Mutating a nanobody against serine acetyltransferase

The target is serine acetyltransferase from Micrococcales: MLLSQDLAANLLGHPRSVSRTASTIMTARFASIALHRAASRLGRRFPLAASMLKQINQAATGADLAWQARIGPGAILFHPQGVVIGQTVTIGARCQIQQGVTIGGLGQAGAIVTPMPMIGSGVRIGAGARILGGVKIGDDANIGANAVVLIDVPPGRTAVGVPARIR

The starting nanobody, numbered sequentially like the target rather than by an antibody scheme: QVQLVESGGGSVQAGGSLRLSCAASGYTISDTPIAWFRQAPGKGDERVAVIGGEDGATNYADSVKGRFTISQDNAKNTVYLQMNSLKPEDTALYYCASIKITGDGPIKVNWGQGTQVTVSS

Folding the sequences together gives this model.
């Protein structure tokens, strides 16, 4: 189940206990993902209700997560405030995302719809990074804080800077 | 009033070359990254190449690496895409975009209207 893997990841390596589980469930980082999972499930049949739950999530945690976004299990939004994830974005398992990260499109040029980012598994995304357009971020890549990523990032590599370069 | 005007498209046979131009007005291209995109019939949009403003760093899609070269001429406020060894698969509407990055501020994107490239076999 997605939520059990999310909970395990959000224990941040501490042993599971009743008190640790209770404190983790109370965090904004876990709440942001849990509410997103609920909105995504609901949106398959009740898209208006999913949109309301997305708004509740944003009001409660500060994370602006489109309910259509596909986020793999074990996600950690360490500080969900200011995180923006656009619709049709795909993110693999076990990704770690800091505050203020934007993963989304470059907008629309007339009839042309720009593609959305596809992010692999195990990716670490530093605070304030912006991953924009139809870029592919490979498994286990690292994205530096405040990087503006407009290029593909190969697996295991690190992208930093404005505009970002592979290091 | 930022404007980007593409030119240099047209029809060419496979193996030929074309040079696209993206002329900017209303801002200085050395300050912002500029990217070329293309939209082919029946396919989604593809980012083809990007050039960073001040330092001129470049990146290319795998499909065009080694065949296309992006460059900038700051005196003419223009970015070029030199397309060599063209293939029918390169047939697309090519358009440029400027991507203004203002520290903590919003990313602002300005789009051109596009120029058609047709490569016949």
């Amino acid at each position: 189940m997605l939520l059990s893997q999310d909970l395990a990841a959000n224990l941040l390596g501490h042993p599971r206990s009743v008190s640790r589980t209770a404190s983790t469930i109370m965090t904004a980082r876990f709440a942001s993902i849990a509410l997103h999972r609920a909105a995504s499930r609901l949106g398959r049949r009740f898209p208006l209700a999913a949109s309301m739950l997305k708004q509740i999530n944003q009001a409660a945690t500060g994370a602006d997560l489109a309910w259509q976004a596909r986020i793999g299990p074990g996600a950690i939004l360490f500080h969900p405030q200011g995180v923006v994830i656009g619709q049709t974005v795909t993110i693999g398992a076990r990704c770690q995302i800091q505050q203020g990260v934007t993963i989304g499109g470059l907008g629309q040029a007339g009839a042309i719809v720009t593609p959305m980012p596809m992010i692999g598994s195990g990716v670490r995304i530093g605070a304030g990074a912006r991953i924009l357009g139809g870029v592919k971020i490979g498994d286990d890549a690292n994205i530096g804080a405040n990087a503006v990523v407009l290029i593909d990032v190969p697996p295991g590599r690190t992208a930093v800077g404005v505009p970002a370069r592979i290091r | 009033q930022v404007q980007l005007v593409e030119s240099g498209g047209g029809s060419v046979q496979a193996g030929g070359s074309l040079r696209l131009s993206c002329a900017a007005s209303g801002y200085t291209i050395s300050d912002t990254p500029i990217a070329w995109f293309r939209q082919a019939p029946g396919k989604g949009d593809e980012r083809v190449a990007v050039i960073g403003g001040e330092d001129g760093a470049t990146n290319y899609a795998d499909s065009v690496k080694g065949r296309f070269t992006i460059s900038q001429d700051n005196a003419k406020n223009t970015v070029y895409l030199q397309m060599n060894s063209l293939k029918p698969e390169d047939t697309a509407l090519y358009y440029c975009a400027s991507i203004k990055i203002t520290g903590d501020g919003p990313i602002k994107v300005n789009w051109g209207q596009g120029t058609q490239v047709t490569v016949s076999s």

Every structure and outcome here is a computational prediction, and nothing has been measured.

Mutating Ile99 to Phe and Gly103 to Asp in the nanobody's CDR3 gives a variant that ranks lower than the start. Neither sequence has a reliable binding pose, so contacts cannot explain the drop. The start remains the parent sequence, meaning the best design so far, from which each variant is made.

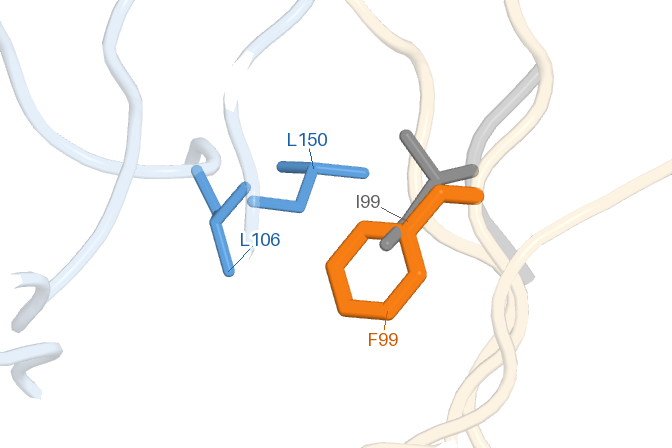
Ile99 to Phe near target Leu106 and Leu150, with the old side chain gray, the new one orange and target residues blue. The close-ups each come from a single predicted structure, whose polar contacts are dashed; the description keeps to bonds found in a majority of the models.

Gly105 to Thr with Val109 to Met, also in CDR3, underperforms in silico. Both residues grow, but the nanobody's placement is still too uncertain to say what they touch.

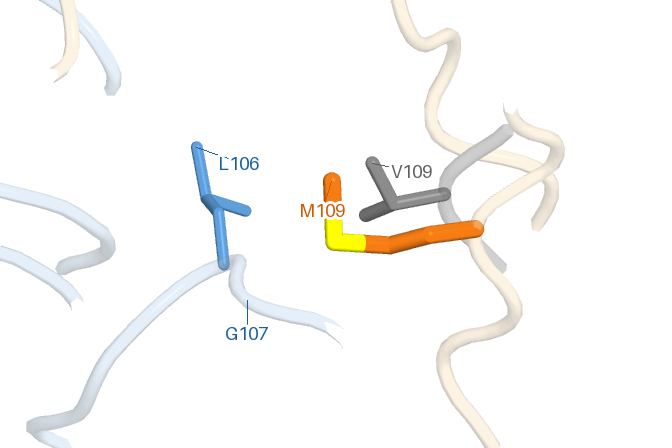
Val109 to Met beside target Leu106 and Gly107.

With Gly103 to Phe and Ile107 to Phe, the design ranks lower. These aromatic rings in CDR3 leave the complex unsettled and are not kept.

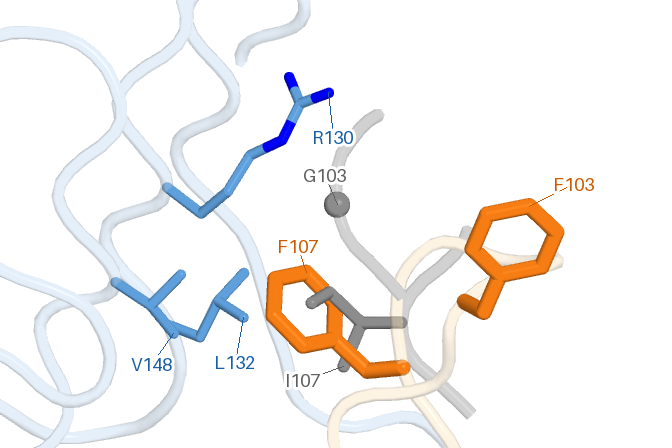
Gly103 to Phe and Ile107 to Phe, with target Arg130, Leu132 and Val148.

Pairing Asp55 to Asn in CDR2 with Val109 to Met underperforms the parent sequence in silico. A negative charge is removed, but there is no dependable interface against which to interpret that.

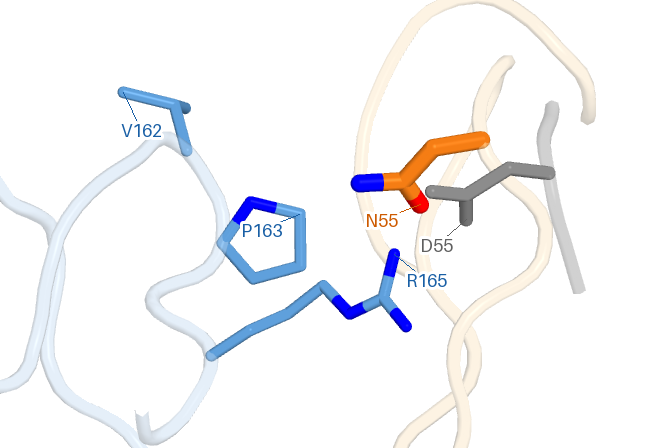
Asp55 to Asn near target Val162, Pro163 and Arg165.

Pro33 to Ser in CDR1 with Gly52 to Leu in CDR2 ranks far higher and becomes the parent sequence. The nanobody now has a well-defined pose. Where glycine had no side chain to offer, Leu52 rests against target Leu150, Ile151, Pro163 and Arg165, while Ser33 only grazes target Leu150 and Pro163. Leucine plausibly anchors CDR2 on this largely nonpolar patch, although removing the proline may matter too, and the effects cannot be separated.

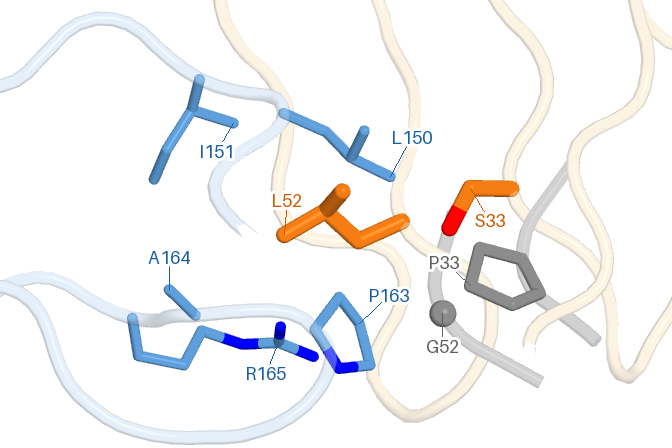
Pro33 to Ser and Gly52 to Leu, with target Leu150, Ile151, Pro163 and Arg165.

The CDR2 variant Glu54 to Asp with Asn59 to Met ranks lower. Glu54 hardly reached the target, whereas Asp54 contacts target Pro163 and forms a salt bridge with Arg165. Nanobody Phe37 and Ile107 also gain packing against target Thr114 and Arg130, respectively. Met59 still lies against target Ile151 and Asp152 but lacks asparagine's hydrogen bond to the Asp152 backbone, a loss that may outweigh the gains.

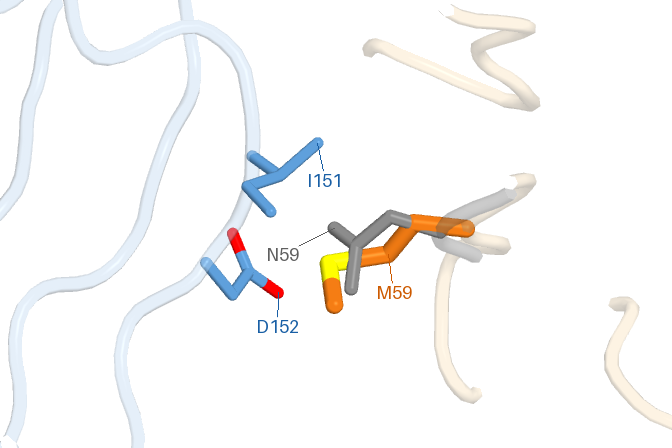
Asn59 to Met beside target Ile151 and Asp152.

Gly53 to Pro with Ala57 to Ile, both in CDR2, outperforms the parent sequence in silico, and both mutations carry forward. Gly53 had no consistent contact, but Pro53 sits against target Pro163 and hydrogen bonds through its backbone to target Arg165. Ile57 leans on that arginine, which alanine only brushed, although nanobody Leu52 loses contact with target Leu150. Proline may hold the loop in a suitable shape while isoleucine covers the nonpolar stem of the arginine.

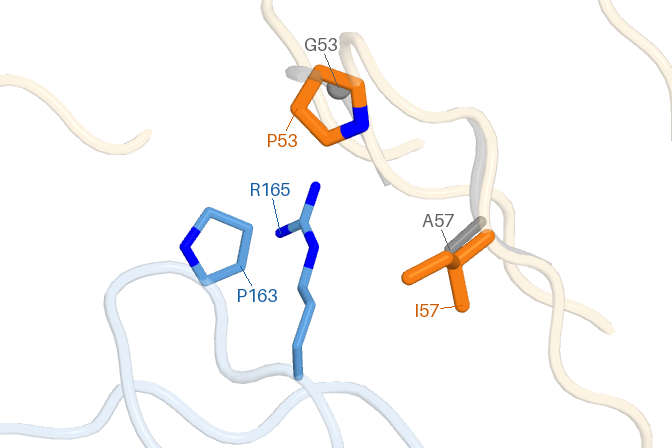
Gly53 to Pro and Ala57 to Ile, with target Pro163 and Arg165.

Changing Leu52 to Phe and Ile101 to Pro makes the design rank far lower. Phe52 keeps leucine's partners and adds target Leu150, but the bond from nanobody Pro53 to target Arg165 disappears. In CDR3, Ile101 covered target Val148, Val162 and Pro163, whereas Pro101 meets Leu150 and Pro163 and leaves the valines. The bulkier ring may displace CDR2, the proline may weaken CDR3 packing, or both.

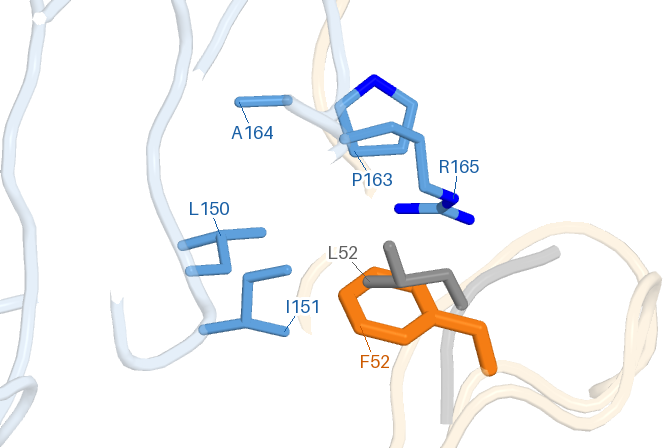
Leu52 to Phe among target Leu150, Ile151, Pro163 and Arg165.

Leu52 to Gln with Asn59 to Met underperforms by a wide margin in silico. Gln52 stays on target Ile151 and Pro163 and adds a hydrogen bond to the Ala164 backbone, but gives up packing against Arg165. The hydrogen bonds from nanobody positions 53 and 59 to target Arg165 and Asp152 are also lost. The new polar contact apparently cannot make up for these.

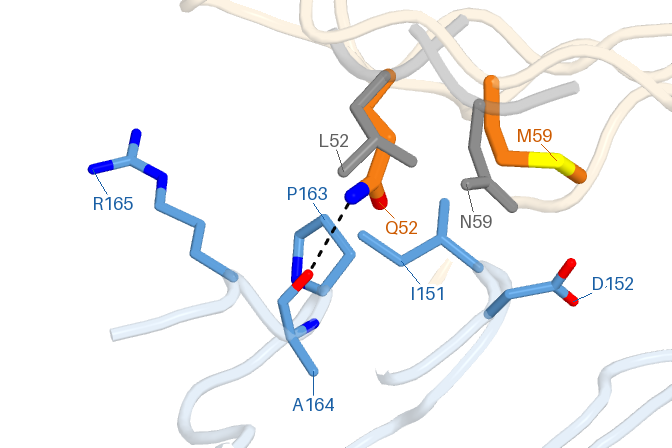
Leu52 to Gln and Asn59 to Met, with target Ile151, Asp152, Pro163, Ala164 and Arg165.

A variant carrying Leu52 to Tyr and Val109 to Trp ranks far lower. In the parent sequence, Leu52 fits against target Ile151, Pro163 and Arg165, and Val109 against target Leu106. With the aromatics, the nanobody can no longer be placed reliably, suggesting that at least one is too large for its site.

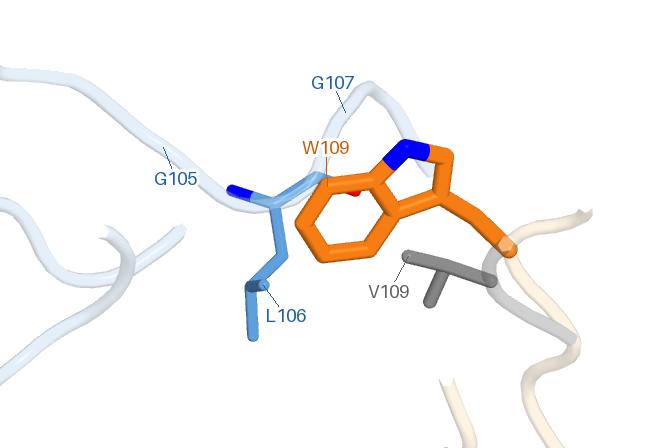
Val109 to Trp overlaid on the parent sequence's pose, with target Gly105, Leu106 and Gly107.

Asp55 to Glu with Asn59 to Met strongly underperforms in silico. Asp55 formed a salt bridge with target Arg165, but Glu55 makes no lasting contact despite having the same charge, so side-chain length seems to matter. Met59 again lacks the bond to the target Asp152 backbone. A new hydrogen bond from nanobody Asp45 to the target Val113 backbone does not rescue the variant.

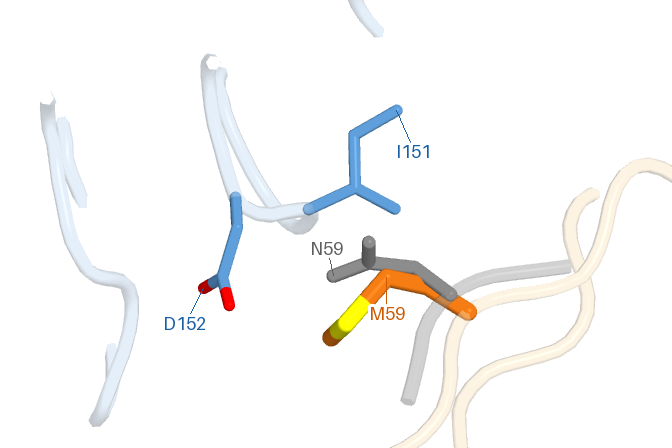
Asn59 to Met with target Ile151 and Asp152.

Together, Leu52 to Trp and Ile57 to Tyr rank far lower. The leucine and isoleucine both pressed against target Arg165, and the variant has no trustworthy pose. Crowding around the arginine is a reasonable guess, though there are no new contacts to check it against.

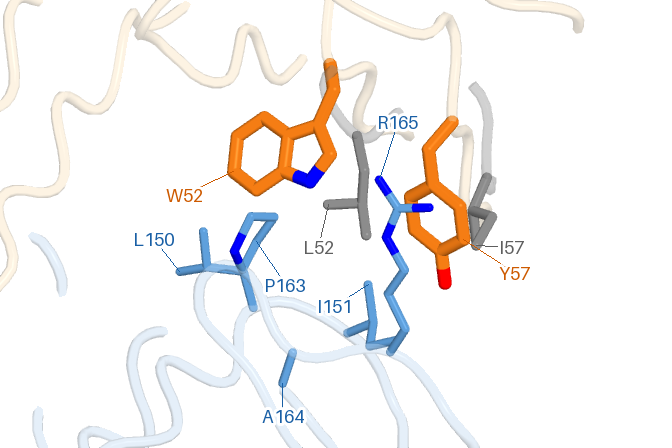
Leu52 to Trp and Ile57 to Tyr near target Leu150, Ile151, Pro163 and Arg165.

With Val50 to Tyr in CDR2 and Ile101 to Ala, the nanobody underperforms heavily in silico. Tyr50 keeps valine's contact with target Ile151 and adds Leu150, while nanobody Ile107 picks up target Val148. However, Ala101 merely skims the nonpolar patch that isoleucine covered, and target Arg165 loses both the Pro53 hydrogen bond and the Ile57 packing. Alanine is probably too small, and tyrosine may push CDR2 out of position.

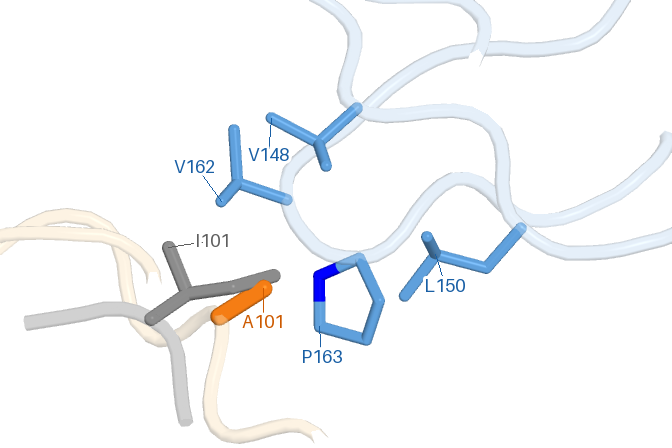
Ile101 to Ala with target Val148, Leu150, Val162 and Pro163.

Ser33 to Leu with Asp55 to Asn ranks far lower. Leu33 makes fuller contact with target Leu150 than serine did, and nanobody Ile107 reaches target Leu132, but neutral Asn55 cannot keep the salt bridge to target Arg165. Nanobody Leu52 also comes away from target Ile151 and Arg165, and Pro53 loses its hydrogen bond. Either the added bulk or the missing charge could be unseating CDR2.

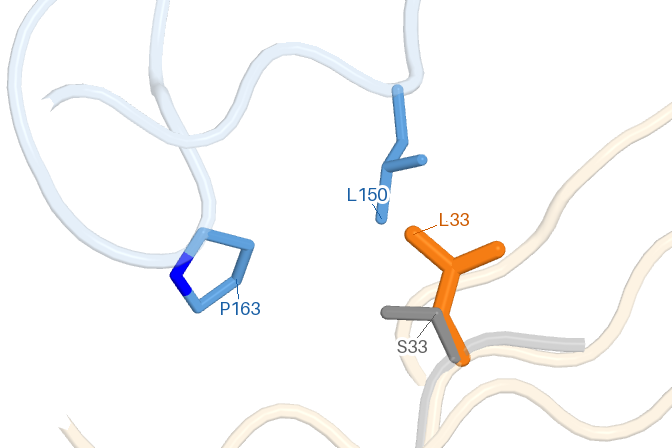
Ser33 to Leu beside target Leu150 and Pro163.

Ile34 to Lys in CDR1 with Pro106 to Gly in CDR3 outperforms the parent sequence in silico and replaces it. Position 34 has no stable target contact before or after. Gly106 lightly touches target Arg130, which proline did not engage, and nanobody Gly105 gains a backbone hydrogen bond to that arginine. Meanwhile, nanobody Arg47 loses its packing against target Gly134. A more flexible loop may allow the new bond, though an indirect contribution from Lys34 cannot be excluded.

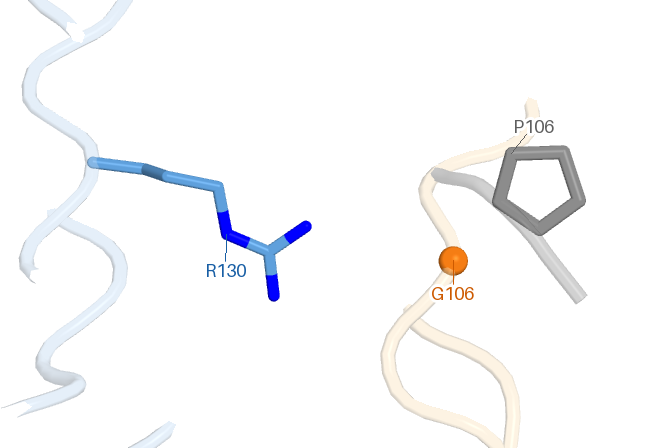
Pro106 to Gly near target Arg130.

Gly105 to Lys with Gly106 to Asp ranks about level with the parent sequence, which is retained. Lys105 preserves the backbone bond to target Arg130, hydrogen bonds to target Asn146 and the Gly128 backbone, and lies against Asn146. It also brings a positive charge close to Arg130, which may cancel those gains. Asp106, like glycine, only brushes the arginine.

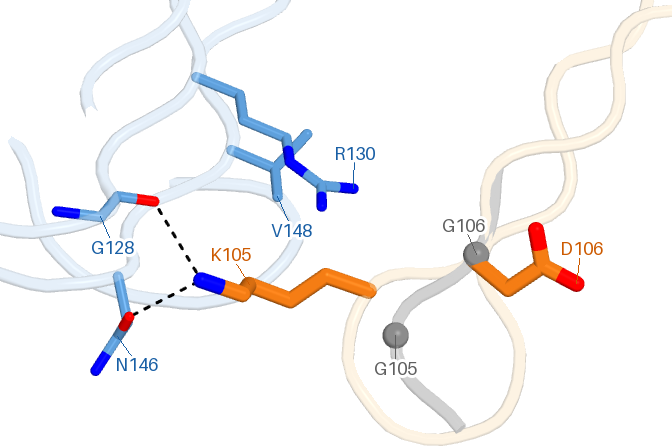
Gly105 to Lys and Gly106 to Asp, with target Gly128, Arg130, Asn146 and Val148.

The best design overall combines Pro33 to Ser, Ile34 to Lys, Gly52 to Leu, Gly53 to Pro, Ala57 to Ile and Pro106 to Gly. It ranks far higher than the start and has a confidently predicted interface.

Its sequence is: QVQLVESGGGSVQAGGSLRLSCAASGYTISDTSKAWFRQAPGKGDERVAVILPEDGITNYADSVKGRFTISQDNAKNTVYLQMNSLKPEDTALYYCASIKITGDGGIKVNWGQGTQVTVSS

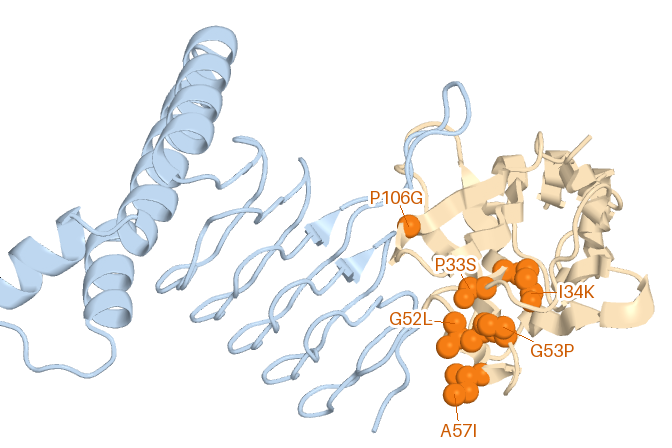
The whole final complex, with the target pale blue, the nanobody pale orange and side chains that differ from the start as orange spheres.

Against this target, the predictions favor a CDR2 fitted closely to target Ile151, Pro163 and Arg165. That means aliphatic side chains at nanobody Val50, Leu52 and Ile57, proline at 53 and a short acid at 55, with Asn59 bonding to the target Asp152 backbone. In CDR3, they favor Ile101 on target Val148, Val162 and Pro163, and a backbone able to reach target Arg130. Nanobody Ile99 and Val109 join framework Phe37 and Trp111 in nonpolar packing around target Leu106, while framework Arg47 and Asp62 form salt bridges with target Asp152 and Lys136, respectively.

Because the mutations come in pairs, rules for single positions remain inferences. With that caveat, the predictions argue against aromatics or glutamine at nanobody position 52, methionine at 59, glutamate or asparagine at 55, alanine or proline at 101, and extra bulk at 33, 50 or 109. Above all, they favor preserving the interactions around target Arg165 and Asp152 over trading them for new contacts elsewhere.